Biochemist: The target is a STAS domain-containing protein from Halobacteria.

Target sequence: MNDDTHLSLMRVGENMIASLPPHPSDSTIDELQERVLTRLNQTDAERINGVILDVESVQTVDSFFARTIVETAKMVELMGVRPVLVGISPPIAITATELGFDLGNIDTALNTDTALDMLSDDIQ

Starting minibinder: SARRPLRRLRRLRELARELREAVEEAESEEDFEEIRELIEELYDEAREVLREFRAENGFISPEVLREYRSIMRALHELADELEEREAEEEAEEQ

Folding the sequences together gives this model.
């Protein structure tokens, strides 16, 4: 296990933070999606209110990465959970536009602290 | 029951596979744009299957989710191949 191939999932309150290493492989990005969605789909587990997809540390971005992250956010939303994208780079935003995704419907934040604040306001 | 949603998703995967041949043969701007539109339609259809399943069942079965993710990977790869082919054709016009 090394930092270039290891993703992180952690629970913070009612939310989950999914983070990627600086140089994620296609399989690491795919695994993040699988683990996030599998966790949200567990009916016997404690409910998750929001998912923070944290890509702030990512230094290498290609089309597969961008498409998969945006699709993950859309799937989280489809499952009735609020997604927040943290650290979105211009290449990811451009790819979302090319795929016809409306990023305006998916919240973004500069960092995880802001994202957690956004999700806390939703609980009111 | 997951039988019908899985059949729809598998059919979309087969259509994506057929589109790969069209990507390899594409030459004109009209070819590339037509294929791009078809890829977008496959994305929309797959998401609709998932949305309908969740609306009817309140969750998404692991089998349906697995098949959906498989199609998304195939469509991502296809879209990337289309972009590469389009760039190759533009360079050859030099």
């Amino acid at each position: 296990m090394n930092d270039d191939t290891h993703l992180s999932l952690m629970r913070v309150g009612e939310n989950m933070i999914a983070s990627l290493p600086p140089h994620p492989s296609d399989s690491t990005i795919d695994e993040l999606q699988e683990r996030v969605l599998t966790r949200l789909n567990q009916t016997d587990a404690e409910r998750i209110n929001g998912v923070i997809l944290d890509v702030e540390s990512v230094q290498t971005v290609d089309s597969f990465f961008a498409r998969t992250i945006v699709e993950t956010a859309k799937m989280v939303e489809l499952m009735g959970v609020r997604p927040v994208l943290v650290g979105i780079s211009p290449p990811i935003a451009i790819t979302a536009t090319e795929l016809g995704f409306d990023l305006g419907n998916i919240d973004t934040a500069l960092n995880t602290d802001t994202a957690l604040d956004m999700l806390s306001d939703d609980i009111q | 029951s997951a039988r019908r949603p899985l059949r729809r998703l598998r059919r979309l995967r087969e259509l994506a596979r057929e589109l790969r041949e069209a990507v390899e043969e594409a030459e004109s701007e009209e070819d590339f744009e037509e294929i791009r539109e078809l890829i977008e339609e496959l994305y929309d259809e797959a998401r609709e299957v998932l949305r309908e399943f969740r609306a009817e069942n309140g969750f998404i079965s692991p089998e349906v989710l697995r098949e959906y993710r498989s199609i998304m990977r195939a469509l991502h790869e296809l879209a990337d191949e289309l972009e590469e082919r389009e760039a190759e054709e533009e360079a050859e016009e030099q």

All structures and binding outcomes here come from computed predictions, not measurements.

If Arg54Gly were made in the binder, would predicted binding suffer?

Structural biologist: Yes, it would. Arg54, in helix 2, lies against the target's Leu78 and Met79 and hydrogen-bonds to their backbone. With glycine, the binder has no reliable placement, probably because that side-chain anchor is gone. The starting design remains the running best.

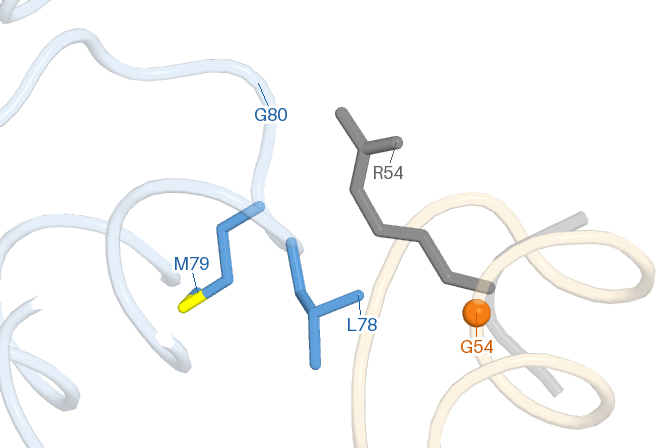
Arg54Gly near the target's Leu78, Met79 and Gly80, with the old side chain gray, the new orange and target residues blue. Dashes in these pictures mark polar contacts in a single prediction; the discussion ignores those that don't recur across predictions.

Biochemist: With Arg54Asn+Leu65Ala, would you expect a stronger or weaker binder?

Structural biologist: Much weaker, as predicted, and its position becomes uncertain. Asparagine probably cannot match arginine's reach, while alanine trims the helix 3 side chain that meets the target's Leu37. Either could contribute, and neither is kept.

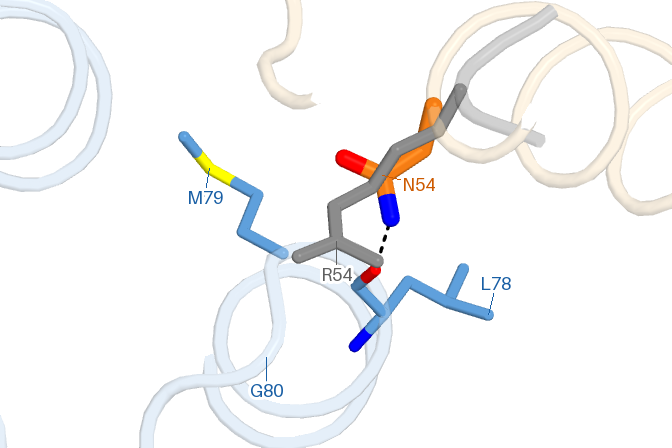
Arg54Asn beside the target's Leu78, Met79 and Gly80.

Biochemist: Would Ala55Glu likely compromise the binder's hold?

Structural biologist: Unlikely; the predicted hold stays about the same. Neither residue makes a lasting target contact from this helix 2 position, which may explain why the charge is tolerated. The running best is unchanged.

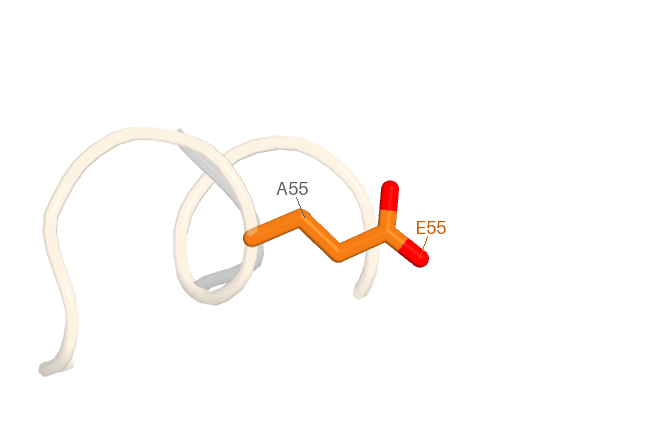
Ala55Glu, with no target residue close enough to draw.

Biochemist: Does the Pro62Phe+Arg69Tyr variant hold on more tightly?

Structural biologist: Seemingly not; its modelled grip loosens greatly. Both positions are in helix 3. Pro62 only grazes the target's Asn41, but Arg69 forms a salt bridge with Asp30, hydrogen-bonds to that residue's backbone and to Gln33, and rests against Glu34. The variant cannot be placed reliably and is dropped. I suspect the lost positive charge, though the replacements are not separated.

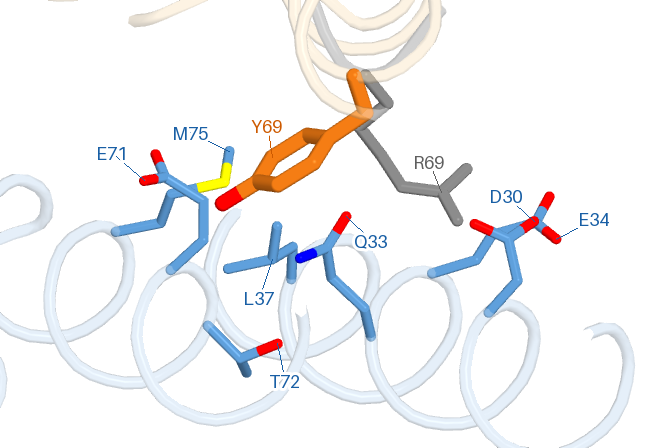
Arg69Tyr laid onto the earlier design's pose, near target residues including Asp30, Gln33 and Glu34.

Biochemist: What consequence does Arg47Lys+Met72Lys have?

Structural biologist: Predicted binding becomes much weaker, with no dependable pose, so the starting design stays. Arg47, in helix 2, pairs with the target's Glu71 and touches Phe101; Met72, in helix 3, lies against Glu71 too. Lysine offers fewer hydrogen-bonding options than arginine, and replacing methionine may bury a charge. Either could matter.

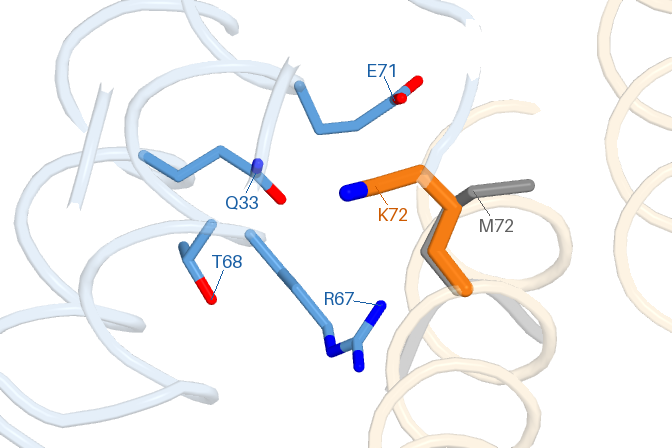
Met72Lys laid onto the earlier design's pose, near the target's Gln33, Arg67, Thr68 and Glu71.

Biochemist: If Pro62Lys+Arg69Gln were made, would binding suffer?

Structural biologist: Yes, it is predicted to, and the binding arrangement is again uncertain. Glutamine can hydrogen-bond but cannot form Arg69's salt bridge with the target's Asp30. That is a plausible cause, although replacing proline could also affect helix 3. Neither is retained.

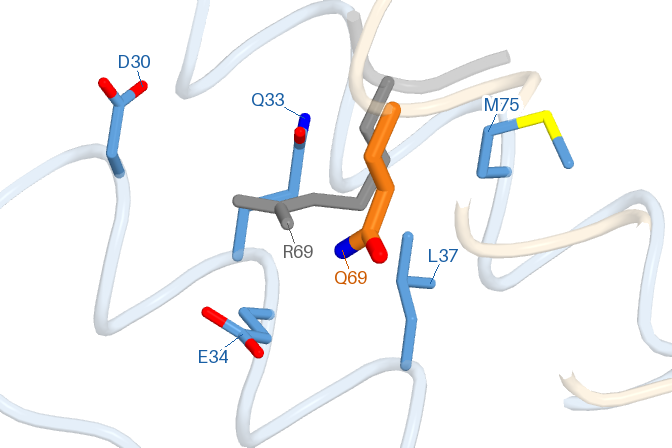
Arg69Gln near target residues including Asp30, Gln33 and Glu34.

Biochemist: Would you call Glu40Asp+Glu77Lys a stronger or weaker binder?

Structural biologist: Stronger, by prediction, and it becomes the running best. Glu40, in helix 2, skims the target's Glu98, Leu99 and Gly100, while the shorter aspartate makes no persistent contact. Position 77, in helix 3, makes none before or after. The contacts don't explain the gain, though less repulsion from this acidic target is possible.

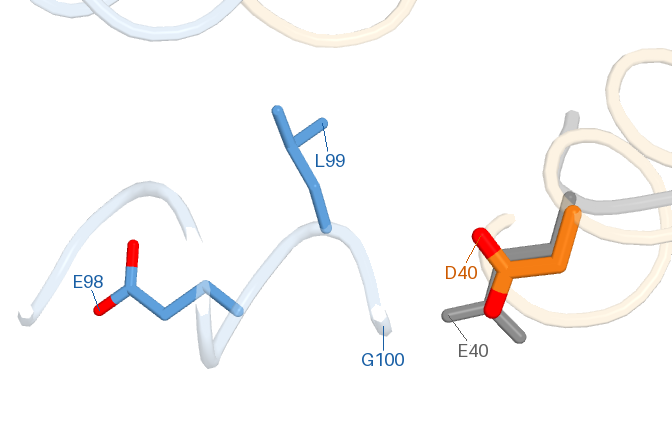
Glu40Asp near the target's Glu98, Leu99 and Gly100.

Biochemist: Would adding Arg47Met+Glu83Asp compromise the hold?

Structural biologist: Yes, the predicted hold weakens, so both are discarded. Met47 gives up the salt bridge to the target's Glu71 and settles against Lys74 and Leu78. In helix 3, Glu83 pairs with the target's Arg67, which the shorter aspartate scarcely reaches. The binder's His76 also trades contact with Phe64 for a hydrogen bond to Glu71. The new contacts apparently fail to make up for the lost charge pairing.

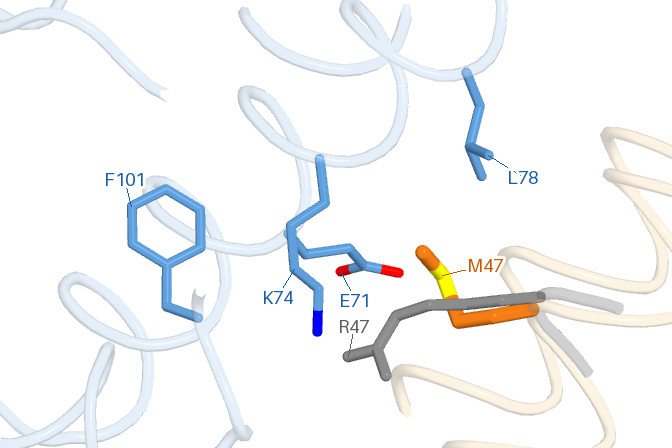
Arg47Met among the target's Glu71, Lys74, Leu78 and Phe101.

Biochemist: Does the Arg51Tyr variant hold on more tightly?

Structural biologist: Seemingly not; its computed grip stays similar. Both side chains lean on the target's Leu78 from helix 2, suggesting that an aromatic ring serves about as well as arginine's hydrocarbon stem. The running best keeps arginine.

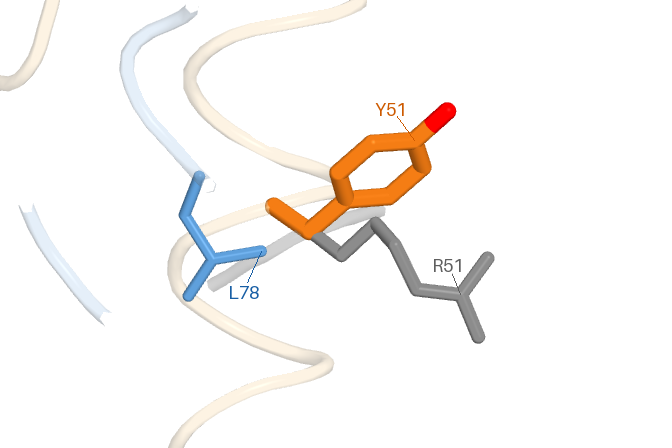
Arg51Tyr beside the target's Leu78.

Biochemist: What does Phe59Lys+Asp80Gln do to binding?

Structural biologist: Predicted binding becomes much stronger, making this the running best. In the loop between helices 2 and 3, Phe59 brushes the target's Asn41, while lysine brushes Gln42 and Thr43. In helix 3, Asp80 hydrogen-bonds to the target's Ser63 and pairs with Arg67; glutamine simply rests against Ser63.

Despite that lost salt bridge, contacts appear elsewhere: the binder's Leu50 meets Leu78, its Arg73 meets Phe64, and its Lys77 pairs with Asp26. The whole binder may sit better, but neither replacement can be credited alone.

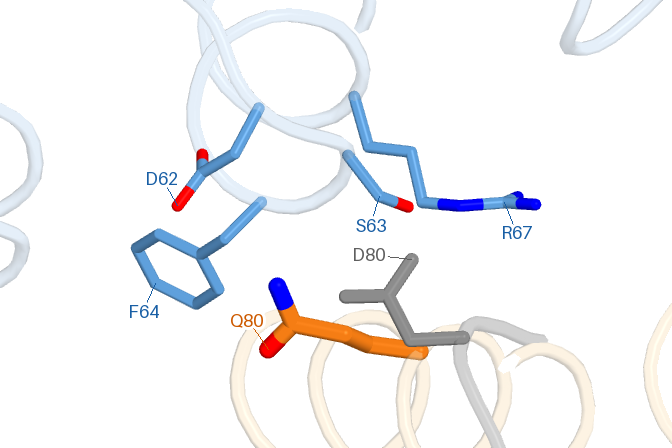
Asp80Gln near the target's Asp62, Ser63, Phe64 and Arg67.

Biochemist: If Leu50Phe+Arg69His were made, would binding suffer?

Structural biologist: Yes, severely in the prediction, which finds no trustworthy placement. Leu50, in helix 2, fits against the target's Met75 and Leu78, where phenylalanine might crowd. Histidine is short and mostly neutral, a poor substitute for Arg69 at the target's Asp30. Their effects cannot be separated, and the running best stands.

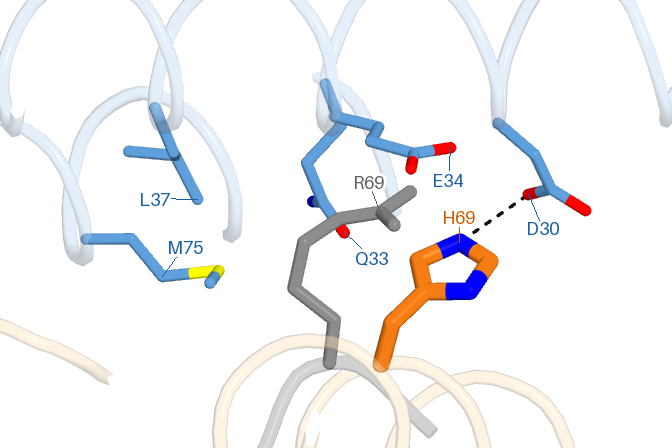
Arg69His near target residues including Asp30, Gln33 and Glu34.

Biochemist: Would Glu83Lys give a stronger or weaker binder?

Structural biologist: A much weaker one, as modelled, so glutamate stays. Glu83 now hydrogen-bonds to the target's Ser63 as well as pairing with Arg67. Lysine exchanges these for a salt bridge with Glu98. Meanwhile, the binder's Leu50, Leu65 and Lys77 lose contact with Leu78, Met79 and Asp26, respectively. The Arg67 pairing therefore seems to help seat the whole interface.

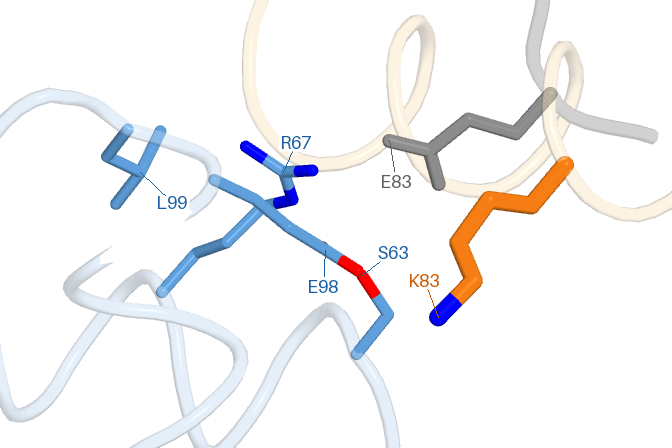
Glu83Lys near the target's Ser63, Arg67, Glu98 and Leu99.

Biochemist: Would Arg73Phe likely compromise the hold?

Structural biologist: Unlikely; the hold is predicted to tighten, and this becomes the running best. Arg73, in helix 3, pairs with the target's Asp30 and touches Phe64. Phenylalanine lies against both without the salt bridge. Its ring probably suits Phe64 better, while the binder's Arg69 still supplies Asp30 with a positive partner.

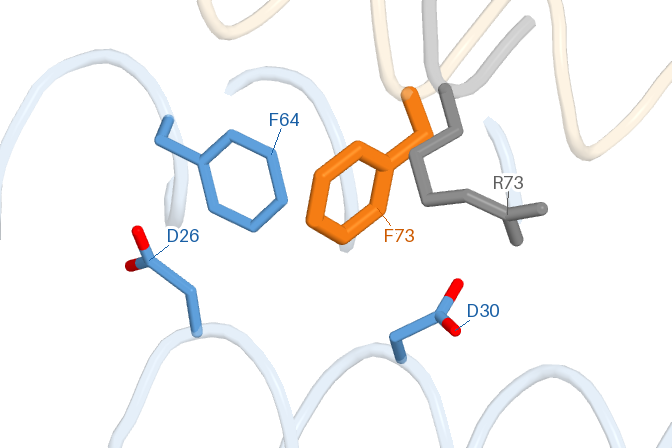
Arg73Phe near the target's Asp26, Asp30 and Phe64.

Biochemist: Does the Arg69Asn+Phe73Ile variant hold on more tightly?

Structural biologist: Seemingly not; its predicted grip loosens sharply and its placement becomes unreliable. Asparagine leaves the target's Asp30 without its charged partner, and isoleucine removes the ring beside Phe64. Both losses could contribute, and neither replacement is carried forward.

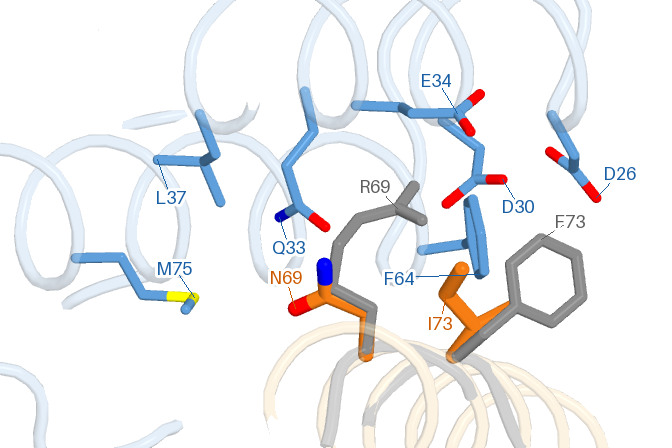
Arg69Asn+Phe73Ile laid onto the earlier design's pose, near target residues including Asp30, Gln33 and Phe64.

Biochemist: What consequence does Lys59Arg+Tyr68Leu have?

Structural biologist: Computed binding becomes much weaker, so the running best stands. Lysine and arginine at 59 both touch the target's Thr43. Tyr68, in helix 3, hydrogen-bonds to the target's Glu71 and lies against it and Met75; leucine keeps only the Met75 contact. The binder's Tyr43 and His76 gain contact with Glu71, while its Leu65 loses Met79. Losing tyrosine's hydroxyl and ring is the likelier cause, though it isn't isolated.

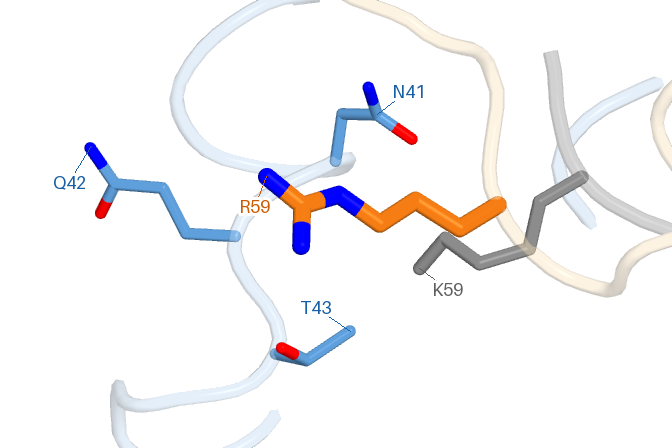
Lys59Arg near the target's Asn41, Gln42 and Thr43.

Biochemist: If Arg69Lys were made, would binding suffer?

Structural biologist: Yes, a large loss is predicted, and arginine stays. Lysine keeps the hydrogen bond to the backbone of the target's Asp30, but its salt bridge shifts to Glu34, and the Gln33 hydrogen bond and Leu37 contact disappear. Charge alone seems insufficient. Arginine's broad guanidinium group can engage several partners at once, which also fits the losses in the paired designs containing tyrosine, glutamine, histidine or asparagine here.

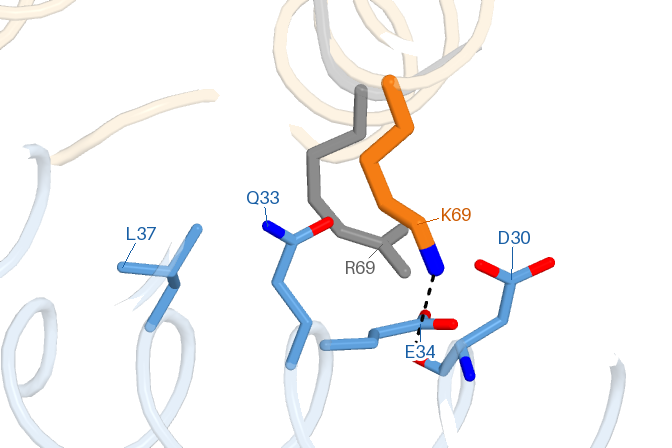
Arg69Lys near the target's Asp30, Gln33, Glu34 and Leu37.

Biochemist: Which design is best overall?

Structural biologist: The one carrying Glu40Asp+Phe59Lys+Arg73Phe+Glu77Lys+Asp80Gln. It is predicted to bind much more strongly than the start, with a confidently modelled interface.

Final sequence: SARRPLRRLRRLRELARELREAVEEAESEEDFEEIRELIDELYDEAREVLREFRAENGKISPEVLREYRSIMFALHKLAQELEEREAEEEAEEQ

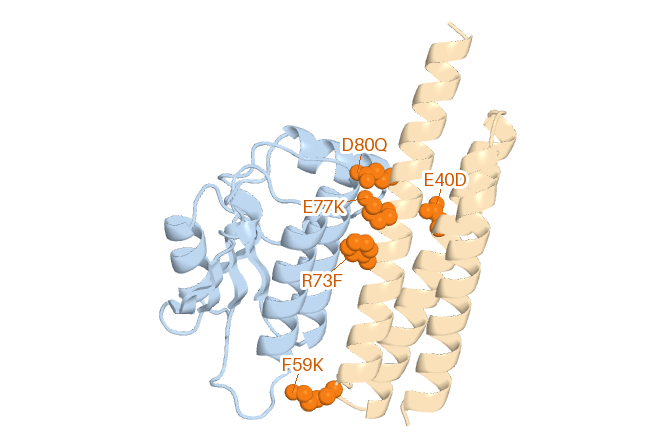
The final complex, with the target pale blue, the binder pale orange and side chains that differ from the start as orange spheres.

Biochemist: What does this target want from a binder?

Structural biologist: The predictions favor arginine at binder position 69 for the target's Asp30 and Gln33, arginine at 54 for Leu78 and its backbone, and glutamate at 83 for Ser63 and Arg67. Each is supported by a single replacement, as is phenylalanine at 73 beside the target's Phe64.

With less direct support, they favor the binder's Arg47 and Tyr68 around the target's Glu71, with nonpolar Met72 alongside, and leucines at 50 and 65 against the target's Leu78, Leu37 and Met79. The binder's Asp40, Lys59, Lys77 and Gln80 help as the pairs in which they arrive, with Lys77 eventually reaching the target's Asp26. Positions 51 and 55 tolerate the replacements tried.

The predictions argue against removing the side chain at 54, reversing the charge at 83, or treating lysine as equivalent to arginine at 69. They also caution against counting salt bridges: the one at 73 can give way to an aromatic contact, while new ones at 69 and 83 do not make up for the partners lost.